Q: The target is a toxin from Gammaproteobacteria, possibly a single domain of it: MLEIKIRPLARKDLVEIWRYTAKTWGQPQADLYVTNISTQVSKLADNPTMGRSVDEIFTNCRLYPCGRHILLYQVAHQSLEIVRVLHQSMDVASQPLA

The starting nanobody, numbered sequentially along its chain, is: QVQLQESGGGLVQAGGSLRLSCAASGRTFSLFGMGWFRKAPGKEREFVAAINWLFEEIYYADSVKGRFAFSRDNAKNTVYLQMNSLKPEDTAVYYCVASTILSSNLGRPEVYNYWGQGTQVTVSS

This is the structural model for those sequences.
Amino acid sequence: MLEIKIRPLARKDLVEIWRYTAKTWGQPQADLYVTNISTQVSKLADNPTMGRSVDEIFTNCRLYPCGRHILLYQVAHQSLEIVRVLHQSMDVASQPLA
Amino acid sequence: QVQLQESGGGLVQAGGSLRLSCAASGRTFSLFGMGWFRKAPGKEREFVAAINWLFEEIYYADSVKGRFAFSRDNAKNTVYLQMNSLKPEDTAVYYCVASTILSSNLGRPEVYNYWGQGTQVTVSS
Repeated sequence: MLEIKIRPLARKDLVEIWRYTAKTWGQPQADLYVTNISTQVSKLADNPTMGRSVDEIFTNCRLYPCGRHILLYQVAHQSLEIVRVLHQSMDVASQPLA
Repeated sequence: QVQLQESGGGLVQAGGSLRLSCAASGRTFSLFGMGWFRKAPGKEREFVAAINWLFEEIYYADSVKGRFAFSRDNAKNTVYLQMNSLKPEDTAVYYCVASTILSSNLGRPEVYNYWGQGTQVTVSS
């Protein structure tokens, strides 16, 4: 059973997603949307190979779509680490990693 | 699949202090909010304190604000409740709680997916 870890940039991504959603559609929708992301992260930790490998772009990274966003993550021995949570329209290769 | 185990309860005189601990085992991660509820005989469960997992802000019930201090040790997957200036009305079974759900109302027990077995705190006058 993998422990879930969130990098600082990924936490910042989640906060910004919450703030944008809350401003646009209200706090209940922002809570629901970000809760759904956390639910998908838990499912991903149960089956970490569901995401597509992008090792050719970022070593040991995978992508998994989630709502209008993409989870960029790495799998370690006992953990699944969320590296970034990016909007589906972003160019992943150009994004900084922490 | 989170298991929560409370400890640190006991009997204490009014004005005294106790520190409760809650160790989480099984899958634990940064996306879990954690907190404390209490239940006295003949009363409904009462919110005590909790942390919002996204913003990491700590909230207290008005009845304990200034007397109780919540803290979290992520390395040990443990939360604590330092209870000072205890009063007889603080007598209750204290439950550790956890959830991945964000909510604007952390005081509602239905927000929390995981509940510990509880630890008795008794404050004598």

A: All structures and outcomes here are model predictions, untested by experiment.

Q: What happens in the first round, with F29S and S30R in the binder's CDR1?

A: The pair scores below the starting design. Ser29 still touches the target's Ile4, and Arg30 reaches its Ser42, but binder Leu31 leaves Ile6 and Ser38, and binder Arg27 loses a hydrogen bond to Ser42. The rearranged loop seems to give up more than it gains. Neither mutation is kept.

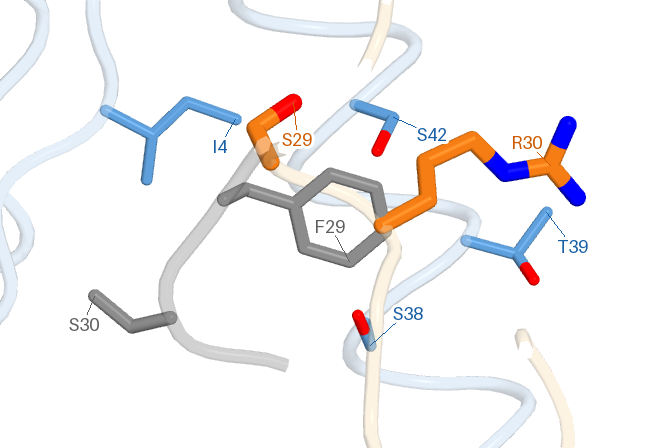
S30R and F29S near target Ile4, Ser38 and Ser42, with old side chains gray, new ones orange and target residues blue. These views use one predicted model apiece and draw its polar contacts as dashes; the text counts only contacts that most of the models share.

Q: What about G26I, W53I and L102K, one in each CDR?

A: This also falls below the start. Ile26 finds no lasting contact. Ile53 keeps the backbone hydrogen bond to target Arg11 but lacks the tryptophan's contact with Val34 and Ser38. Lys102 only grazes target Asp31, whereas leucine lay against Asp31 and Val34 and bonded to Thr35 through its backbone. Lost nonpolar contact is a plausible cause.

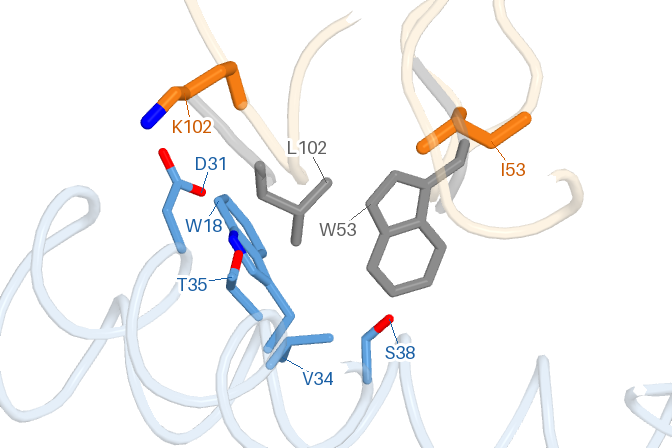
W53I and L102K beside target Asp31, Val34, Thr35 and Ser38.

Q: And N105Y alone, in CDR3?

A: It scores level with the start. Neither asparagine nor tyrosine makes steady contact with the target here, so the starting design stays.

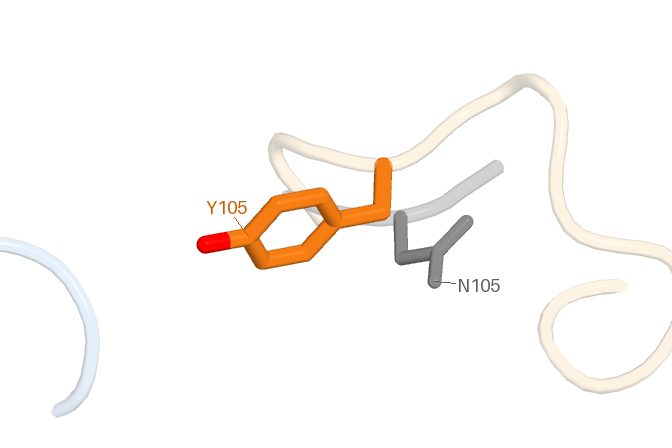
N105Y, with no target residue near enough to draw.

Q: How do T28I, F55M and E56R fare?

A: They score far below the start. Ile28 loses threonine's faint contacts. In CDR2, Met55 still meets target Val15 but misses Trp18, which phenylalanine reached. Arg56 puts a positive charge beside the target's Arg11. Repulsion and lost aromatic contact could both contribute.

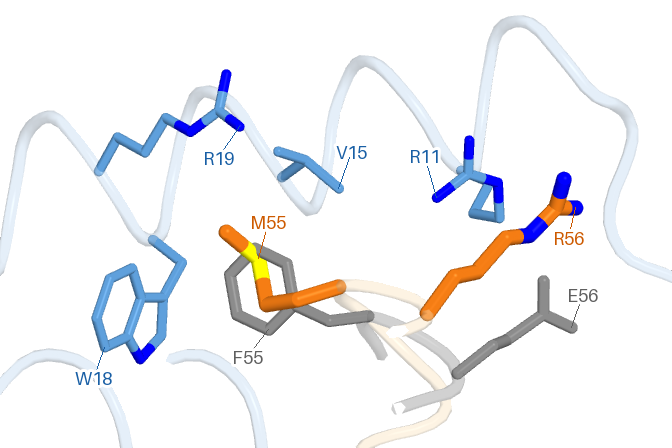
F55M and E56R with target Arg11, Val15, Trp18 and Arg19.

Q: What does F29S do by itself?

A: It lands far below the start. Phe29 rested against target Ile4, and without its ring the binder has no reliably predicted placement. The drop was milder in the first round, suggesting that Arg30 partly compensates.

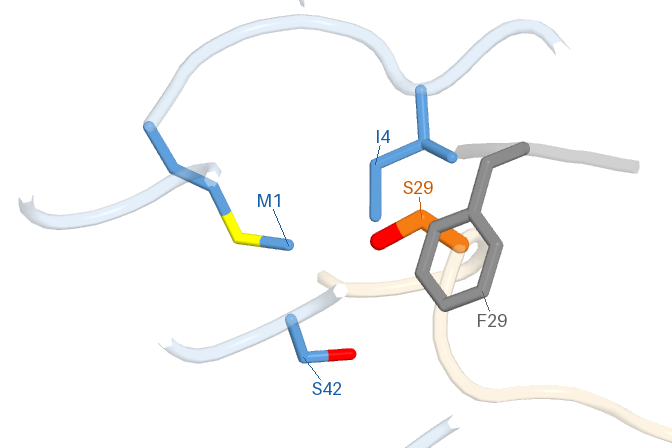
F29S near target Met1, Ile4 and Ser42.

Q: Suppose F29S and S30R are combined with L102Y?

A: That scores above the start and becomes the best design so far. Ser29 only brushes the target's Met1 and Ile4, while Arg30 meets Ser42. Tyr102 preserves leucine's contacts with target Asp31, Val34 and Thr35 and adds Trp18, which binder Ser104 now touches too. Only L102Y separates this from the first round, so it earns the credit, probably because the larger ring spans the helix surface out to Trp18.

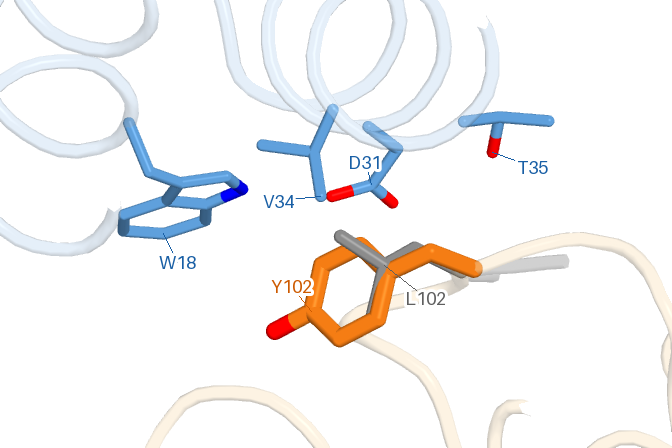
L102Y among target Trp18, Asp31, Val34 and Thr35.

Q: From there, what comes of R30H, F32Y and S104G?

A: The result is far below the best design so far, with no dependable binding arrangement. Before, Arg30 touched target Ser42, Phe32 lay against Thr35 and Ser38, and Ser104 met Trp18 and hydrogen-bonded to Asp31. Glycine removes the hydroxyl at 104 and may loosen CDR3, but any of these mutations could be responsible.

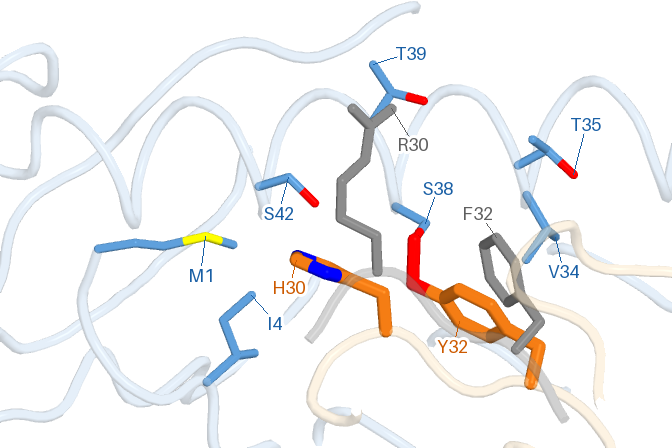
F32Y and R30H near target Ile4, Thr35, Ser38 and Ser42.

Q: How about F32L, in CDR1?

A: Leucine scores above phenylalanine and is carried forward. It keeps the contact with target Ser38 and gives up Thr35, so the contacts alone don't explain the gain. A smaller nonpolar side chain may simply sit more comfortably against this helix.

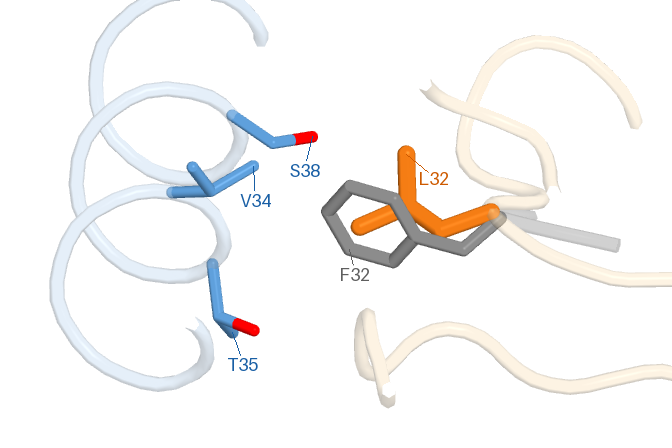
F32L beside target Val34, Thr35 and Ser38.

Q: What follows from F55W, Y102L and S104W?

A: The design drops far below the best so far, and its position on the target becomes uncertain. Phe55, Tyr102 and Ser104 all touched target Trp18. Two new tryptophans may crowd that spot, while Leu102 undoes the earlier gain and Trp104 lacks serine's hydroxyl for Asp31.

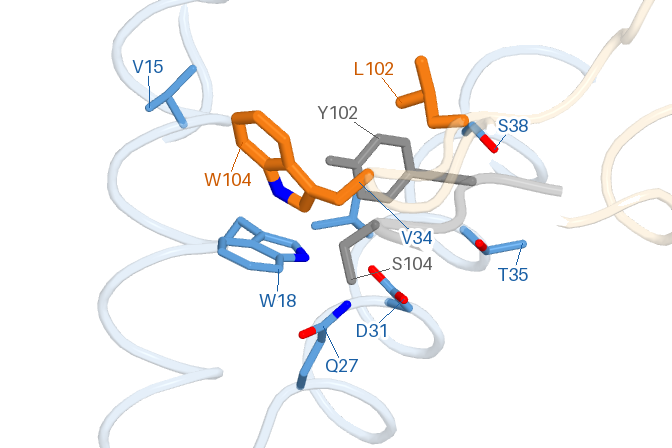
Y102L and S104W around target Trp18, Gln27, Asp31 and Val34.

Q: And R27Y with F55Y?

A: Together they score far below the best design so far. Arg27 touched target Met1 and formed a salt bridge with Asp46; the uncharged Tyr27 has no steady partner. Tyr55 retains target Val15 and Trp18 but loses Arg19. Binder Trp53 gains contacts, apparently too little to make up for these losses.

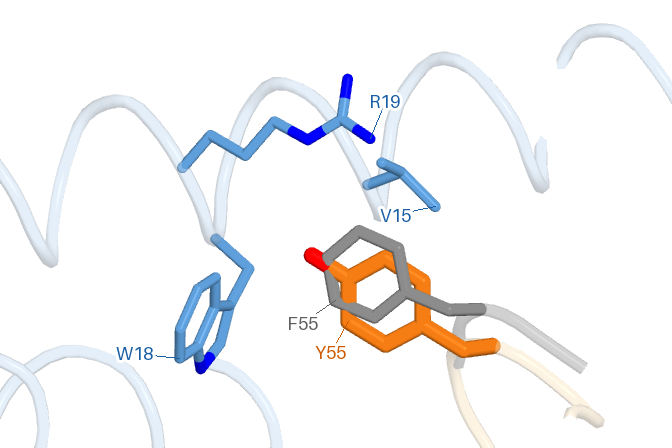
F55Y against target Val15, Trp18 and Arg19.

Q: What is the effect of L54I and S103G?

A: They leave the design far below the best so far, without a trustworthy predicted complex. Leu54, in CDR2, nestled among target Leu14, Val15 and Trp18, whereas Ser103 only skimmed Asp31. Isoleucine branches closer to the backbone and may fit that patch poorly, or glycine may make CDR3 too flexible.

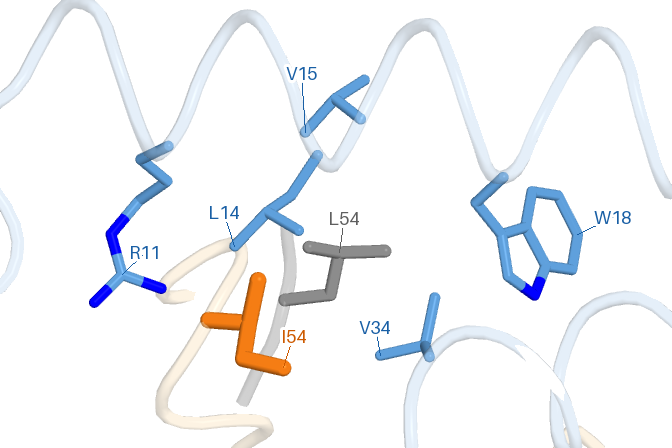
L54I with target Arg11, Leu14, Val15, Trp18 and Val34.

Q: What about L31N together with N105Y?

A: This pair scores above the best design so far and replaces it. Position 31 has no steady target contact before or after, but Tyr105 now rests against target Gln27, to which binder Ser104 gains a hydrogen bond. In CDR1, Ser29 bonds to the backbone of target Ile4, and Arg30 also touches that residue. N105Y made no difference in the starting design, so the gain may depend on Asn31 or on mutations adopted since.

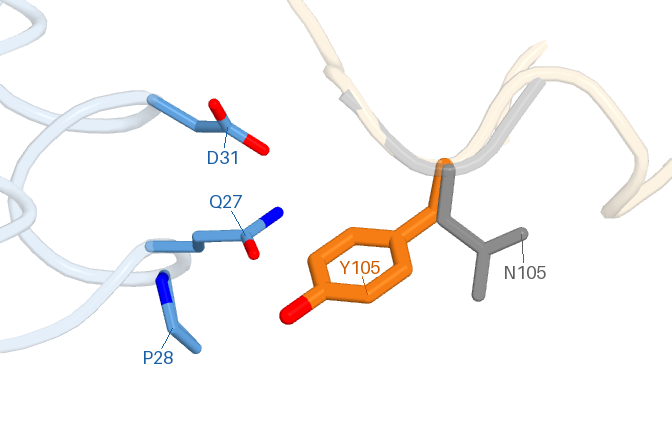
N105Y near target Gln27, Pro28 and Asp31.

Q: How do L32Q and F55D compare with that?

A: They come in far below it. Gln32 swaps leucine's close contact with target Ser38 for a hydrogen bond. Asp55 hardly reaches Val15 and abandons Trp18 and Arg19, and binder Ser29 leaves Ile4. A small charged side chain seems ill suited to this largely nonpolar patch, though Gln32 may share the blame.

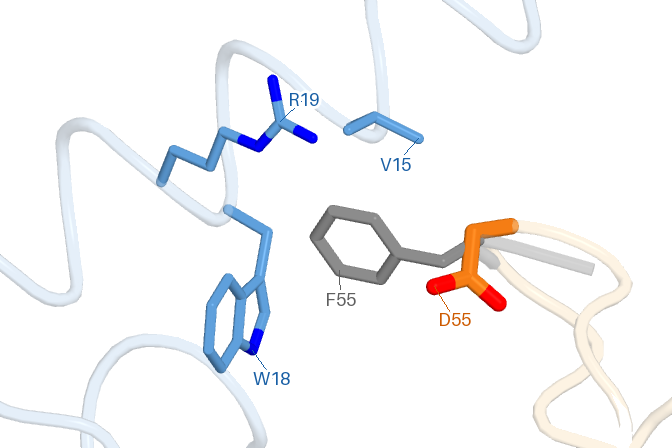
F55D facing target Val15, Trp18 and Arg19.

Q: What happens with R30I, F55L and Y102A?

A: The variant scores far below the best design so far. Ile30 settles among target Ile4, Leu14, Ser38 and Val41, but forfeits Met1 and the salt bridge that Arg30 has by now formed with Asp46. Leu55 keeps only Val15, and Ala102 holds Asp31, Val34 and Thr35 but cannot reach Trp18. Taking both rings off the target's Trp18 probably contributes.

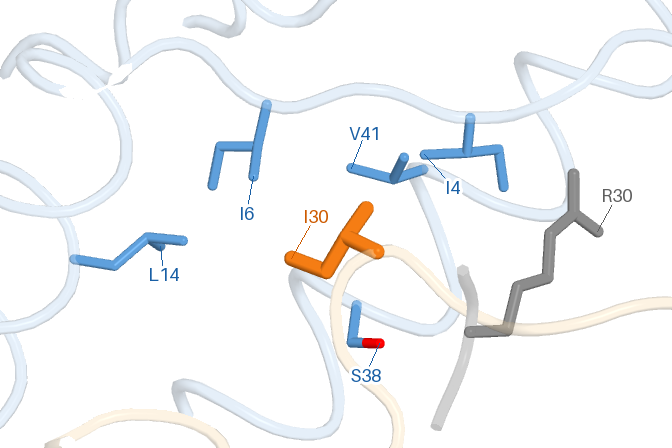
R30I among target Ile4, Ile6, Leu14, Ser38 and Val41.

Q: And R27Q with L54S?

A: These score far below the best so far, and no placement is predicted with confidence. Arg27 had been touching target Met1, and Leu54 covering Leu14, Val15 and Trp18. Small, polar serine would leave that hydrophobic patch poorly filled, although its effect can't be separated from that of Gln27.

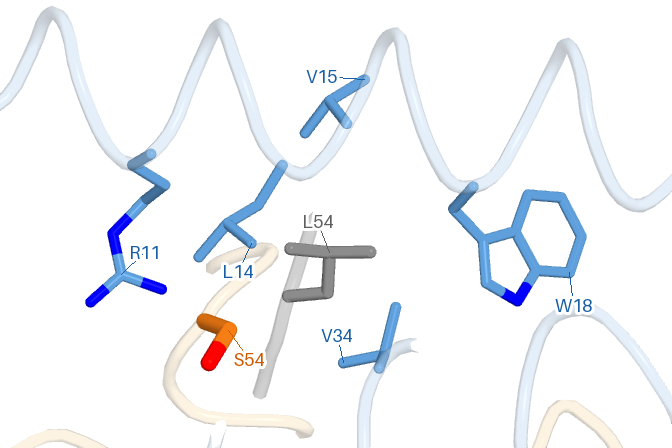
L54S near target Leu14, Val15 and Trp18.

Q: What does Y102R do alone?

A: Arginine scores far below tyrosine, and the binder's placement becomes unclear. Target Asp31 offers an opposite charge, but Tyr102 also covered Trp18 and Val34. The site seems to need a broad, mostly nonpolar surface more than a charge partner, which fits the weak contact of lysine earlier.

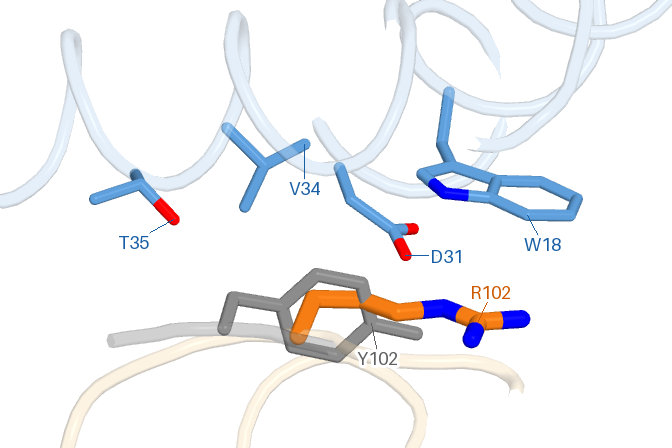
Y102R beside target Trp18, Asp31, Val34 and Thr35.

Q: How do W53L and S104Y turn out?

A: They fall far below the best design so far, with no convincing arrangement on the target. Trp53 bonded to target Arg11 through its backbone, and its ring may help shape CDR2. Ser104 fitted against Trp18 while hydrogen-bonding to Gln27 and Asp31, where tyrosine may be too large. Either mutation could explain the drop.

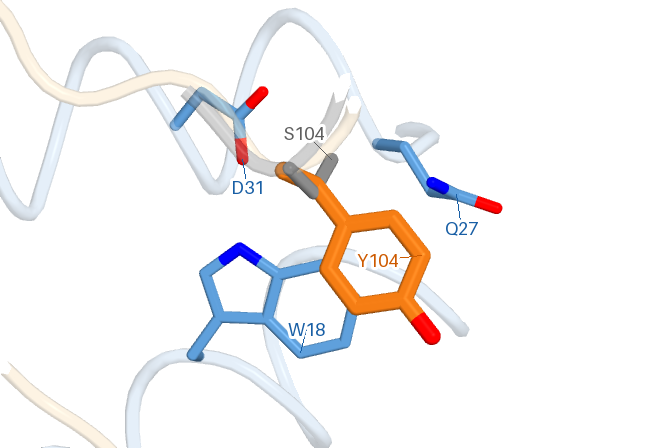
S104Y with target Trp18, Gln27 and Asp31.

Q: Which design is best overall?

A: The one carrying F29S, S30R, L31N, F32L, L102Y and N105Y. It scores far above the start, and its interface is predicted with confidence: QVQLQESGGGLVQAGGSLRLSCAASGRTSRNLGMGWFRKAPGKEREFVAAINWLFEEIYYADSVKGRFAFSRDNAKNTVYLQMNSLKPEDTAVYYCVASTIYSSYLGRPEVYNYWGQGTQVTVSS

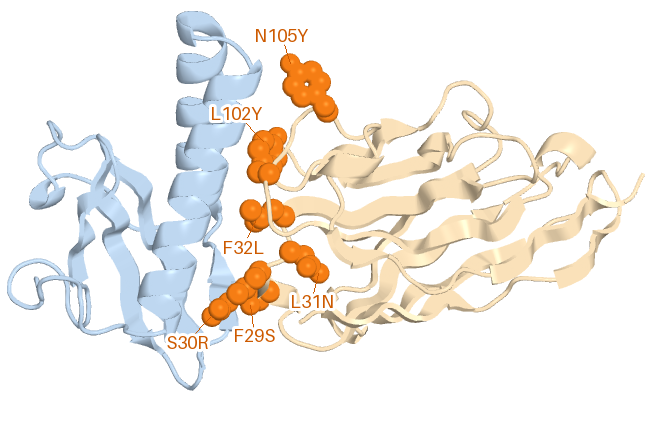
The final complex, target pale blue and binder pale orange, with side chains changed from the start as orange spheres.

Q: What does this target want from a binder?

A: The predictions favor nonpolar cover around the target's Trp18: binder Leu54 against Leu14 and Val15, Phe55 across Val15 and Arg19, and Tyr102 extending to Asp31 and Val34. The clearest evidence is for tyrosine at 102, which scores above both leucine and arginine. At 32, leucine is preferred to phenylalanine beside target Ser38.

Polar contacts surround this core. Binder Ser104 hydrogen-bonds to target Gln27 and Asp31, with Tyr105 alongside Gln27. Binder Glu56 pairs with target Arg11, which also bonds to the backbone of Trp53. In CDR1, Arg27 touches target Met1, Arg30 pairs with Asp46, and Ser29 bonds to the backbone of Ile4.

The predictions disfavor arginine at 102 and losing Phe29 without compensating mutations. They also caution against replacing Trp53, Leu54 or Phe55, putting glycine or a bulky ring at 104, and placing a positive charge beside target Arg11, though those changes appear only in combination with others.